The target is a DUF1269 domain-containing protein from an Anaerolineales bacterium, and the sequence used here may represent a single domain. Its binding site combines a largely nonpolar helical surface, a strand rich in basic residues, and loops that include the end of the chain.

Target sequence: MSTLLVLTFDNKTGARVMVDQVQTLQRQQLITLADAATVIRQEDGRIKIKQLNNLVGAGAFGGAFWGLFVGTLFWSSWLDPAKADCAPPKTPNCGLDEAFMLEVHSAIKAGYSALFMIVAYVANEEVYVTLAENTATFQKAYLSPESEAMLSEAFGVVEEF

The binder is a 121-residue nanobody with the starting sequence: QVQLQESGGGLVQAGGSLRLSCAASGTGIRILIGGWYRQAPGKEREFVAAIIIGDYTKYADSVKGRFTISRDNAKNTVYLQMNSLKPEDTAVYYCAVLILRPDTNESELYWGQGTQVTVSS

Backbone model:
């Protein structure tokens, strides 16, 4: 069972700064990531999404997954941040609670940054308290193997384009 | 840097058709999501249609059955075929494209400059 964490910051650099702290925790074996990505939401409506290969190596999901997942999260509501849905391209649902997806969408405002992490292991729950201390918002969703498979199905990229 | 070239707008009578095009420049890119938004004078920008990799499509209720979104991956171009146009469809149409660069695993959303569509009665 893994955990999806979403940490948001009220500036465009906060997610990058938090990566350094997470990297330290991972070296100390207090947390192990299966995948991670940063998101920057510009004031002009541009969104930049980057998988963190330096933090996770190959990553469990990949760059196309993060692009589709985050892109879909904002697609129908790029002009209105109060509107979000989990409208996966290939399946009727994405394996995450719709209320959670709305909370994540609402938390990532223009001029903000976010760090998305798929956590494979955490030494204790105090690690999450430490991570949350310097964030604008902190959202967490537990992922059963079934939910993880649904995310991969919903936002996975078939190699052929 | 990716650049978007929009074309195909103009003036048309009610019941007519137009085809909008949005071409993304660049090599080594993949379009994950392509789509269109529109903004009429005095109104908020609203979602029109999207096509997602694997050719999955979504439409606003107001355009279902009249508009068709498609893409040509060889040309990195997204198309919006607009049939049975109504005066209510009058707006500036903006393409939006989420581009993946597989070599860096970075994705970025780009917006077009907008194309005027005017439907006269």
């Amino acid at each position: 069972m893994s955990t999806l964490l979403v940490l948001t910051f009220d500036n465009k650099t906060g997610a990058r700064v938090m990566v350094d702290q997470v990297q330290t925790l991972q070296r100390q074996q207090l947390i192990t990531l299966a995948d991670a990505a940063t998101v920057i939401r510009q004031e002009d409506g541009r969104i930049k999404i980057k998988q963190l290969n330096n933090l996770v190596g190959a990553g469990a999901f990949g760059g196309a997954f993060w692009g589709l997942f985050v892109g879909t999260l904002f697609w129908s509501s790029w002009l209105d941040p109060a509107k979000a849905d989990c409208a996966p391209p290939k399946t009727p649902n994405c394996g995450l609670d719709e209320a959670f997806m709305l909370e994540v969408h609402s938390a990532i405002k223009a001029g903000y940054s976010a760090l998305f992490m798929i956590v494979a292991y955490v030494a204790n729950e105090e690690v999450y308290v430490t991570l949350a201390e310097n964030t604008a918002t902190f959202q967490k969703a537990y992922l059963s193997p079934e939910s993880e498979a649904m995310l991969s199905e919903a936002f996975g990229v078939v190699e052929e384009f | 840097q990716v650049q978007l070239q929009e074309s195909g707008g103009g003036l048309v009578q009610a019941g007519g058709s137009l085809r909008l095009s949005c071409a993304a420049s660049g090599t080594g890119i993949r379009i994950l999501i392509g789509g269109w938004y529109r903004q009429a004078p005095g109104k908020e920008r609203e979602f029109v249609a999207a096509i997602i990799i694997g050719d999955y499509t979504k439409y606003a209720d107001s355009v279902k059955g009249r508009f068709t979104i498609s893409r040509d991956n060889a040309k990195n171009t997204v198309y919006l075929q607009m049939n049975s146009l109504k005066p209510e469809d009058t707006a500036v149409y903006y393409c939006a494209v989420l581009i993946l660069r597989p070599d860096t695993n970075e994705s970025e959303l780009y917006w077009g400059q907008g194309t005027q569509v005017t439907v006269s009665s």

Both chains are numbered sequentially, without an antibody numbering scheme. All structures and binding effects are model predictions, and experiments might show otherwise. Each trial mutates the working design, the best binder so far. Mutated residues belong to the binder, and the partners they contact belong to the target.

Trial 1 combines I33P and N105D. Ile33 in CDR1 packs against Leu68, Gly71 and Trp75, while Asn105 in CDR3 hydrogen-bonds to Gln51 and touches Gly63. The predicted hold on the target becomes much looser. Pro33 loses Gly71, and Asp105 leaves Gly63 and bonds to Asn53, keeping only its backbone link to Gln51. Reduced helix contact or proline's rigidity may be responsible.

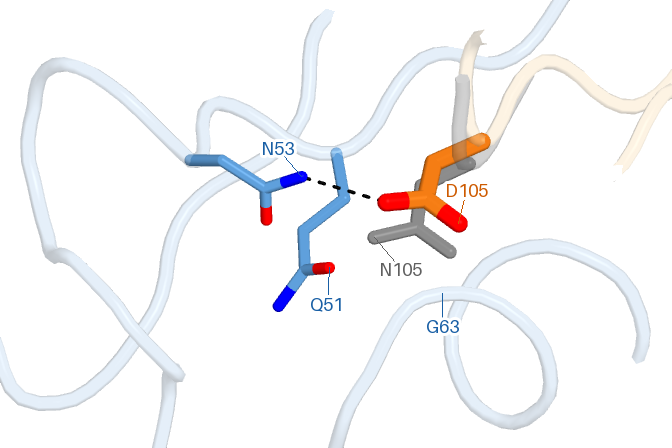
N105D near target Gln51, Asn53 and Gly63, with the old side chain gray, the new one orange and target residues blue. In every panel, a dashed line is a polar contact in that particular model; some don't hold up in repeat predictions, and the text doesn't count them.

Trial 2 makes I53V and S107Y. Ile53 in CDR2 touches Leu68 and Val157, and Ser107 in CDR3 lies against Ile49, pairing with its backbone. Predicted affinity falls far below that of the working design. Val53 no longer reaches Val157. Tyr107 gains contacts with Gly63, Ala64 and Gly67, but binder Leu32 loses Gly67 and binder Leu100 loses Ala64, suggesting that the ring displaces its neighbors.

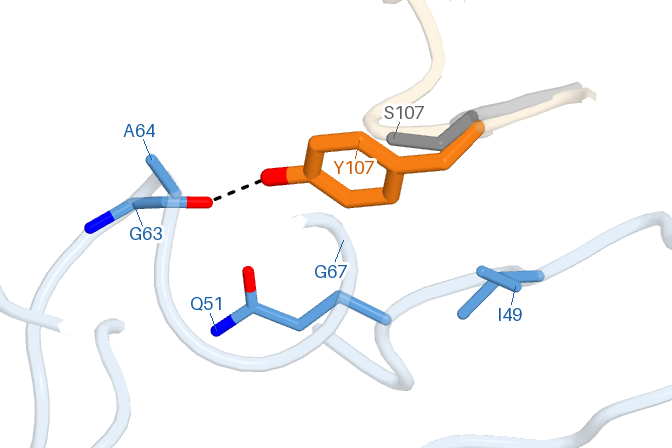
S107Y with target Ile49, Gly63, Ala64 and Gly67.

Trial 3 introduces R30L and L98S. Arg30 in CDR1 rests on Phe161, and Leu98 in CDR3 only grazes Gly67, Gly71 and Trp75. The binder is predicted to bind about as well as before. Leu30 still meets Phe161, and Ser98 remains marginal, so neither original side chain seems essential here. The working design is unchanged.

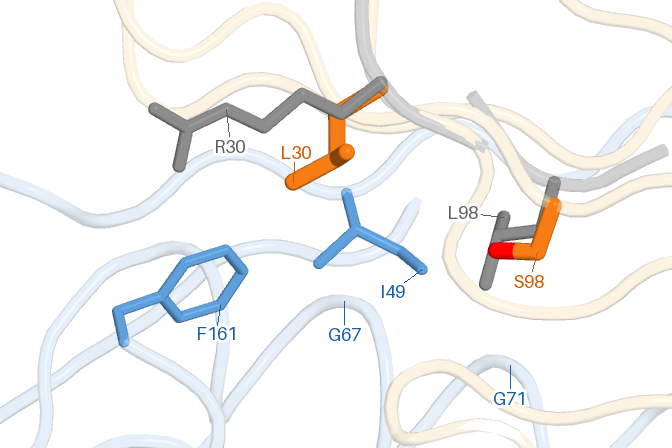
R30L and L98S with target Gly67, Gly71 and Phe161.

Trial 4 pairs G34W with S107E. Gly34 in CDR1 brushes Trp75, and Ser107 pairs with Ile49. The mutations push predicted binding sharply downward. No reliable pose emerges, so contacts cannot explain the loss, although both replacements demand more room.

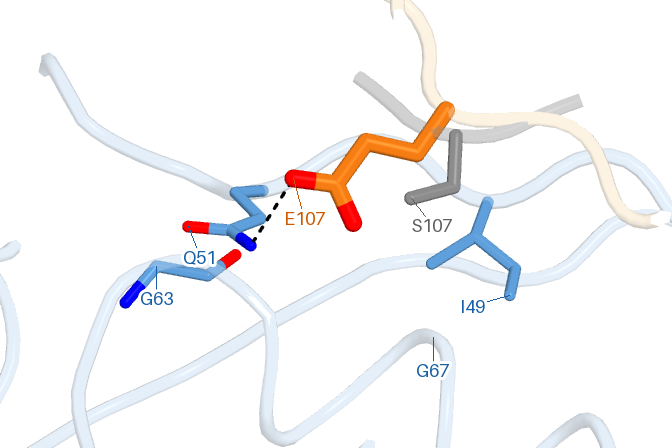
S107E with target Ile49, Gln51, Gly63 and Gly67.

Trial 5 tests L32Y and Y56F. Leu32 in CDR1 covers Gly67 and Leu68, and Tyr56 in CDR2 touches Pro89. With both in place, the modelled binder greatly underperforms the working design. Tyr32 trades Gly67 for Ala64, and Phe56 shifts to Lys90. Binder Leu100 loses Ala64 and binder Glu106 loses its salt bridge to Lys50, so the ring at position 32 may be crowding CDR3.

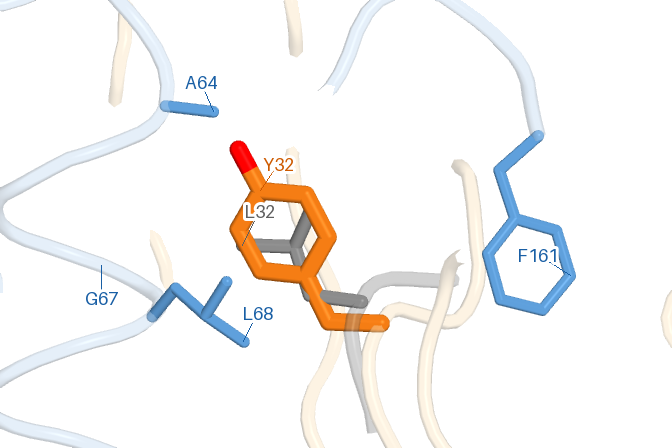
L32Y with target Ala64, Gly67 and Leu68.

Trial 6 makes L98I and L109I in CDR3. Leu98 makes only glancing helix contacts, while Leu109 pairs with the Ile47 backbone and packs on Trp78. The predicted hold is neither clearly tighter nor looser. Ile98 settles against Gly71 and Trp75, and Ile109 adds packing on Ile47. These conservative exchanges add contacts without evident benefit and are not retained.

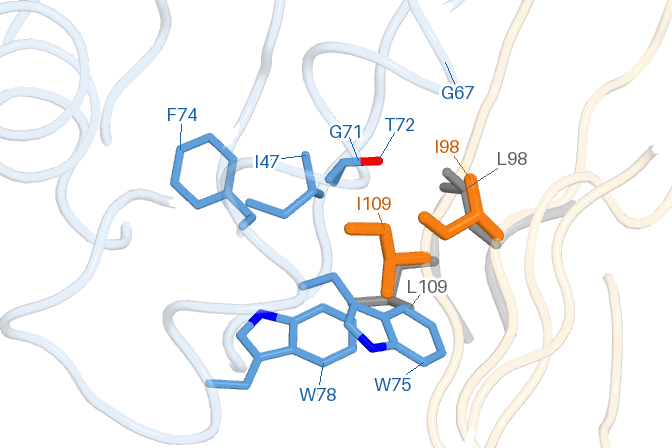
L98I and L109I with target Ile47, Gly71, Trp75 and Trp78.

Trial 7 combines L32W and G34N. Leu32 lies over Gly67 and Leu68, and Gly34 scarcely reaches Trp75. The result is a large loss in predicted affinity. Like tyrosine, Trp32 exchanges Gly67 for Ala64, while Asn34 gains no real contact. A bulky ring may sit poorly on this part of the helix, though Asn34 could share the blame.

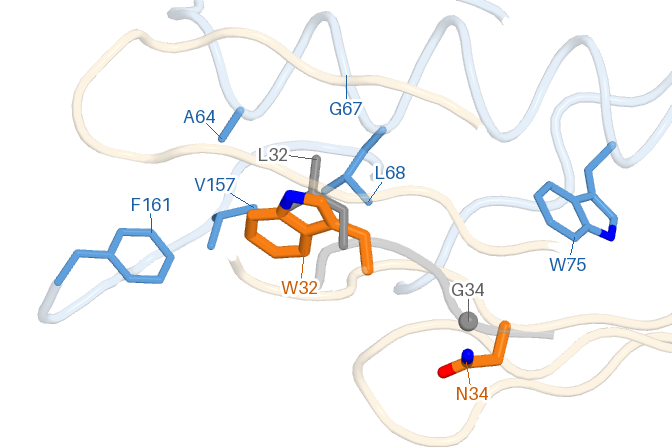
L32W and G34N with target Ala64, Gly67, Leu68 and Trp75.

Trial 8 introduces L100Y and L109H in CDR3. Leu100 touches Ala64, and Leu109 contacts the Ile47 backbone and Trp78. The pair is predicted to make the binder bind better. Tyr100 covers both Gly63 and Ala64. His109 keeps the backbone pairing, adds a hydrogen bond to the Ile47 backbone, and packs against Arg46, Ile47 and Trp78. Flat rings with polar groups plausibly suit these surfaces, outweighing the lost side-chain bond from binder Asn105 to Gln51. Both mutations enter the working design.

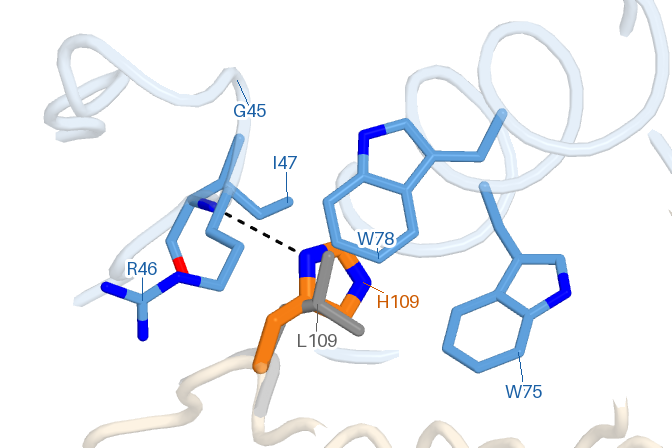
L109H with target Arg46, Ile47 and Trp78.

Trial 9 makes I33V and L98P. In the new working design, Ile33 packs on Gly71 and Trp75, and Leu98 on Gly67. Computed binding drops steeply, and the binder cannot be placed with confidence. Proline may distort the base of CDR3, but no contacts are available to confirm this.

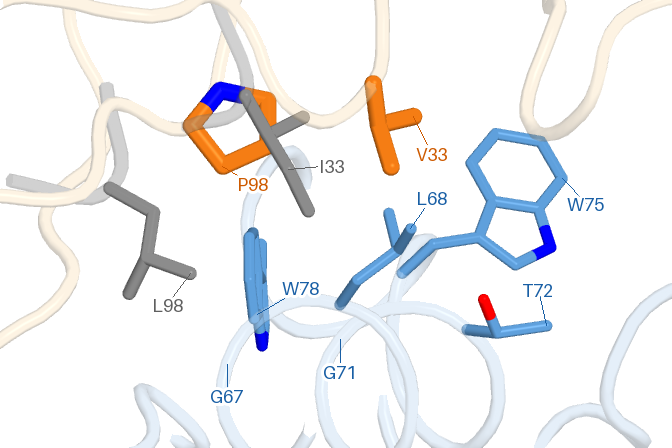
I33V and L98P with target Gly67, Gly71 and Trp75.

Trial 10 pairs L32W with L98I. Both leucines touch Gly67, and Leu32 also meets Leu68. The variant is expected to fall far short of the working design. Trp32 spreads onto Ala64 and Glu159, and Ile98 moves to Gly71, Trp75 and Trp78. Meanwhile binder Tyr100 leaves the helix, and binder Glu106 loses its salt bridge. Since L98I was tolerated in trial 6, tryptophan is the likelier cause.

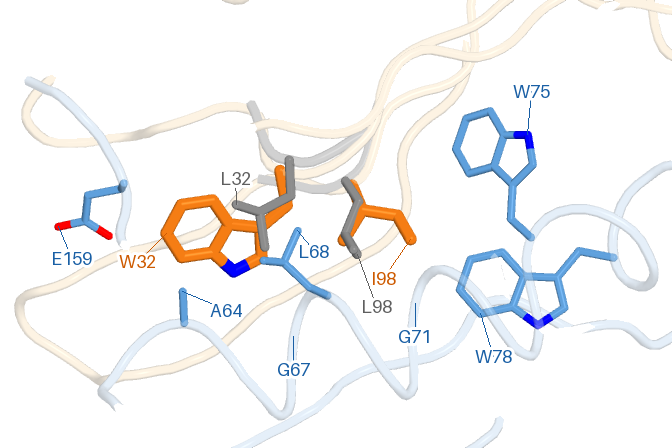
L32W and L98I with target Ala64, Gly67, Leu68 and Trp75.

Trial 11 tests Y100F and S107W. Tyr100 covers Gly63 and Ala64, and Ser107 adjoins Ile49. The predicted hold loosens greatly. Trp107 occupies Ala64 and Gly67, Phe100 merely skims Phe161, and binder Asn105 loses its backbone pairing with Gln51. This suggests competition for space, so the value of the tyrosine hydroxyl remains unresolved.

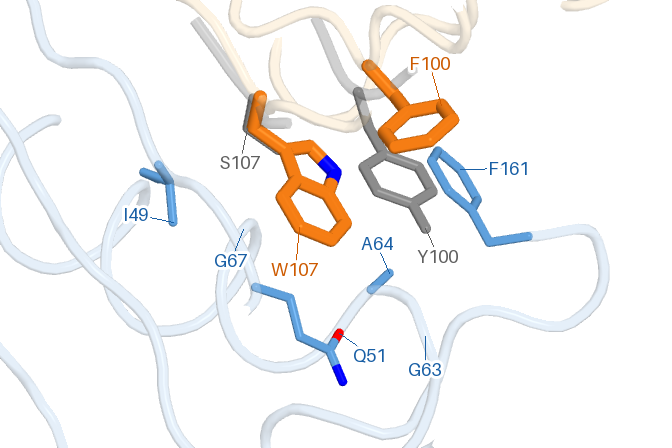
Y100F and S107W with target Ile49, Ala64, Gly67 and Phe161.

Trial 12 makes I52N and G54N in CDR2. Ile52 only grazes Thr72, and Gly54 has no consistent partner. The binder shows a gain in predicted affinity. Asn52 takes over packing on Leu68 from binder Ile53, and Asn54 hydrogen-bonds to the Gly156 backbone. The binder's framework also engages, with Tyr37 bonding to the Trp75 backbone, Asn73 bonding to Glu159 and Arg45 touching Leu79. Small amides probably suit the exposed backbone of the target's terminal loop, although their individual effects are unknown. Both join the working design.

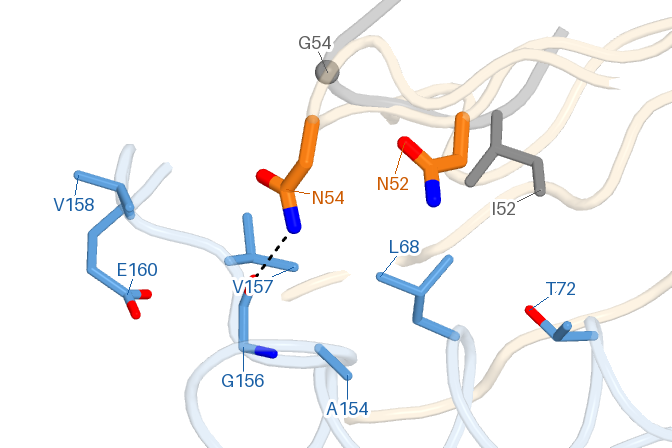
I52N and G54N with target Leu68, Thr72 and Gly156.

Trial 13 introduces R30L and E106Q. Arg30 touches Phe161, while Glu106 in CDR3 lies against Lys50 and now forms its salt bridge with Lys48. Predicted binding is essentially no different. Leu30 has no stable contact, and Gln106 keeps only the packing on Lys50. The salt bridge seems dispensable, perhaps because water weakens exposed charge pairs. Neither mutation is kept.

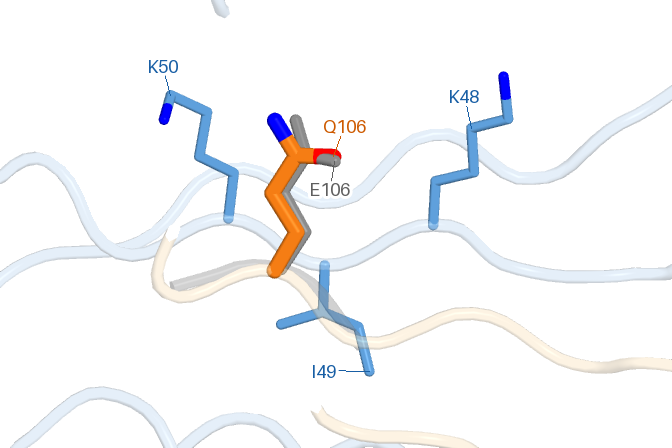
E106Q with target Lys48, Ile49 and Lys50.

Trial 14 combines P102F and S107M. Pro102 in CDR3 rests on Phe161, and Ser107 pairs with Ile49. The mutations move predicted binding downward. Phe102 retains Phe161, while Met107 extends to Gly63 and Gly67. Binder Asn105 loses Gly63 and binder Ala96 loses Trp78, so even a flexible side chain may crowd this spot, though removing proline could also matter.

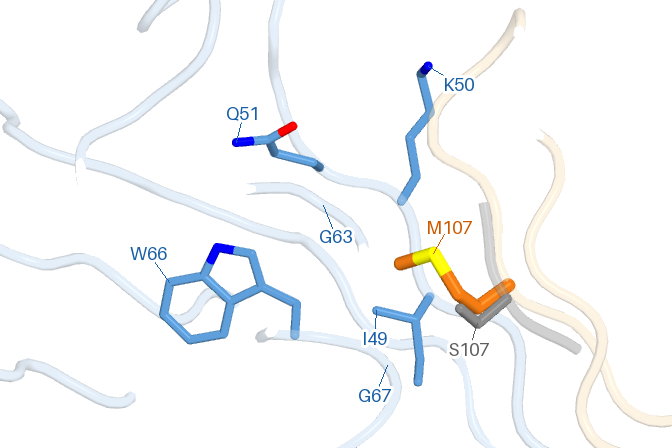
S107M with target Ile49, Gly63 and Gly67.

Trial 15 makes L32Y and S107E. Leu32 touches Gly67, and Ser107 lies along Ile49. The modelled binder trails the working design by a wide margin. Tyr32 moves onto Ala64, and Glu107 reaches Gly67 and bonds to Gln51. Binder Tyr100 loses Gly63, Ala64 and Phe161, again consistent with crowding.

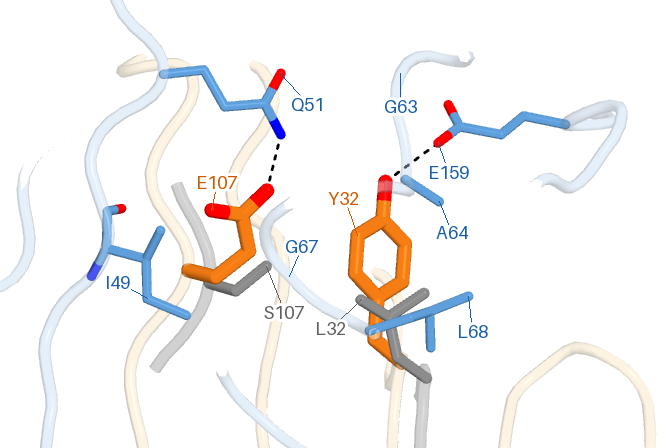
L32Y and S107E with target Ile49, Gln51, Ala64 and Gly67.

Trial 16 pairs L98I with S107R. Leu98 packs on Gly67, and Ser107 on Ile49. The predicted hold is far looser, and no dependable pose remains to explain why. A long, positive arginine may fit badly in a narrow space beside a basic strand.

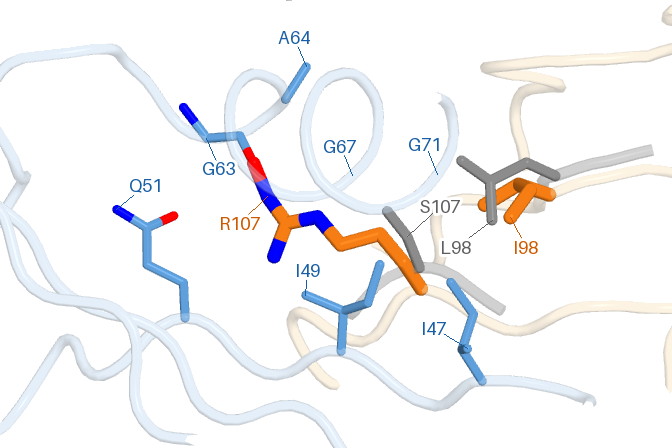
L98I and S107R with target Ile49, Gly63, Ala64 and Gly67.

The best design overall comes from trial 12. It carries I52N, G54N, L100Y and L109H, has a confidently modelled interface, and is predicted to bind better than the starting nanobody.

Final sequence: QVQLQESGGGLVQAGGSLRLSCAASGTGIRILIGGWYRQAPGKEREFVAAININDYTKYADSVKGRFTISRDNAKNTVYLQMNSLKPEDTAVYYCAVLIYRPDTNESEHYWGQGTQVTVSS

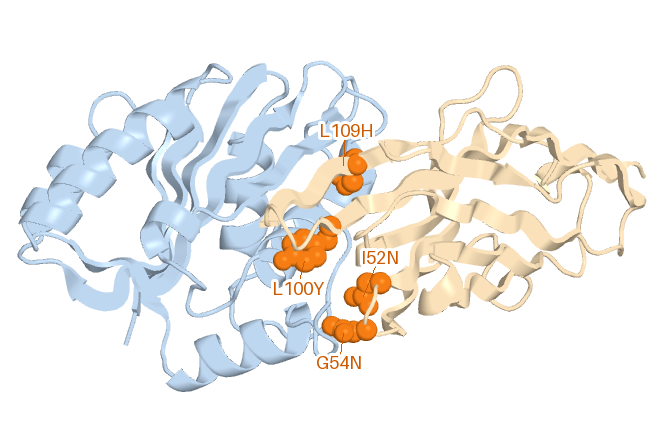
The final complex, with the target pale blue, the binder pale orange and side chains that differ from the start shown as orange spheres.

For this target, the predictions favor a CDR3 that runs along the exposed strand, with binder positions 105, 107 and 109 pairing with the backbones of Gln51, Ile49 and Ile47. They favor tyrosine at 100 over Gly63 and Ala64, together with histidine at 109 between Arg46 and Trp78. Medium aliphatic side chains at 32 and 33 suit the helix from Gly67 to Trp75, with binder Tyr37 also engaging Trp75. Asparagines at 52 and 54 are favored beside Leu68 and Gly156, while the charges at 30 and 106 appear optional.

The predictions argue against aromatic rings at 32, side chains larger than serine at 107, replacement of Gly34, and proline at 33 or 98. Because all mutations were made in pairs, these preferences are inferences, strongest at 32 and 107 where losses recur with different partners. Added bulk appears useful only where it leaves neighboring binder residues in contact with the target.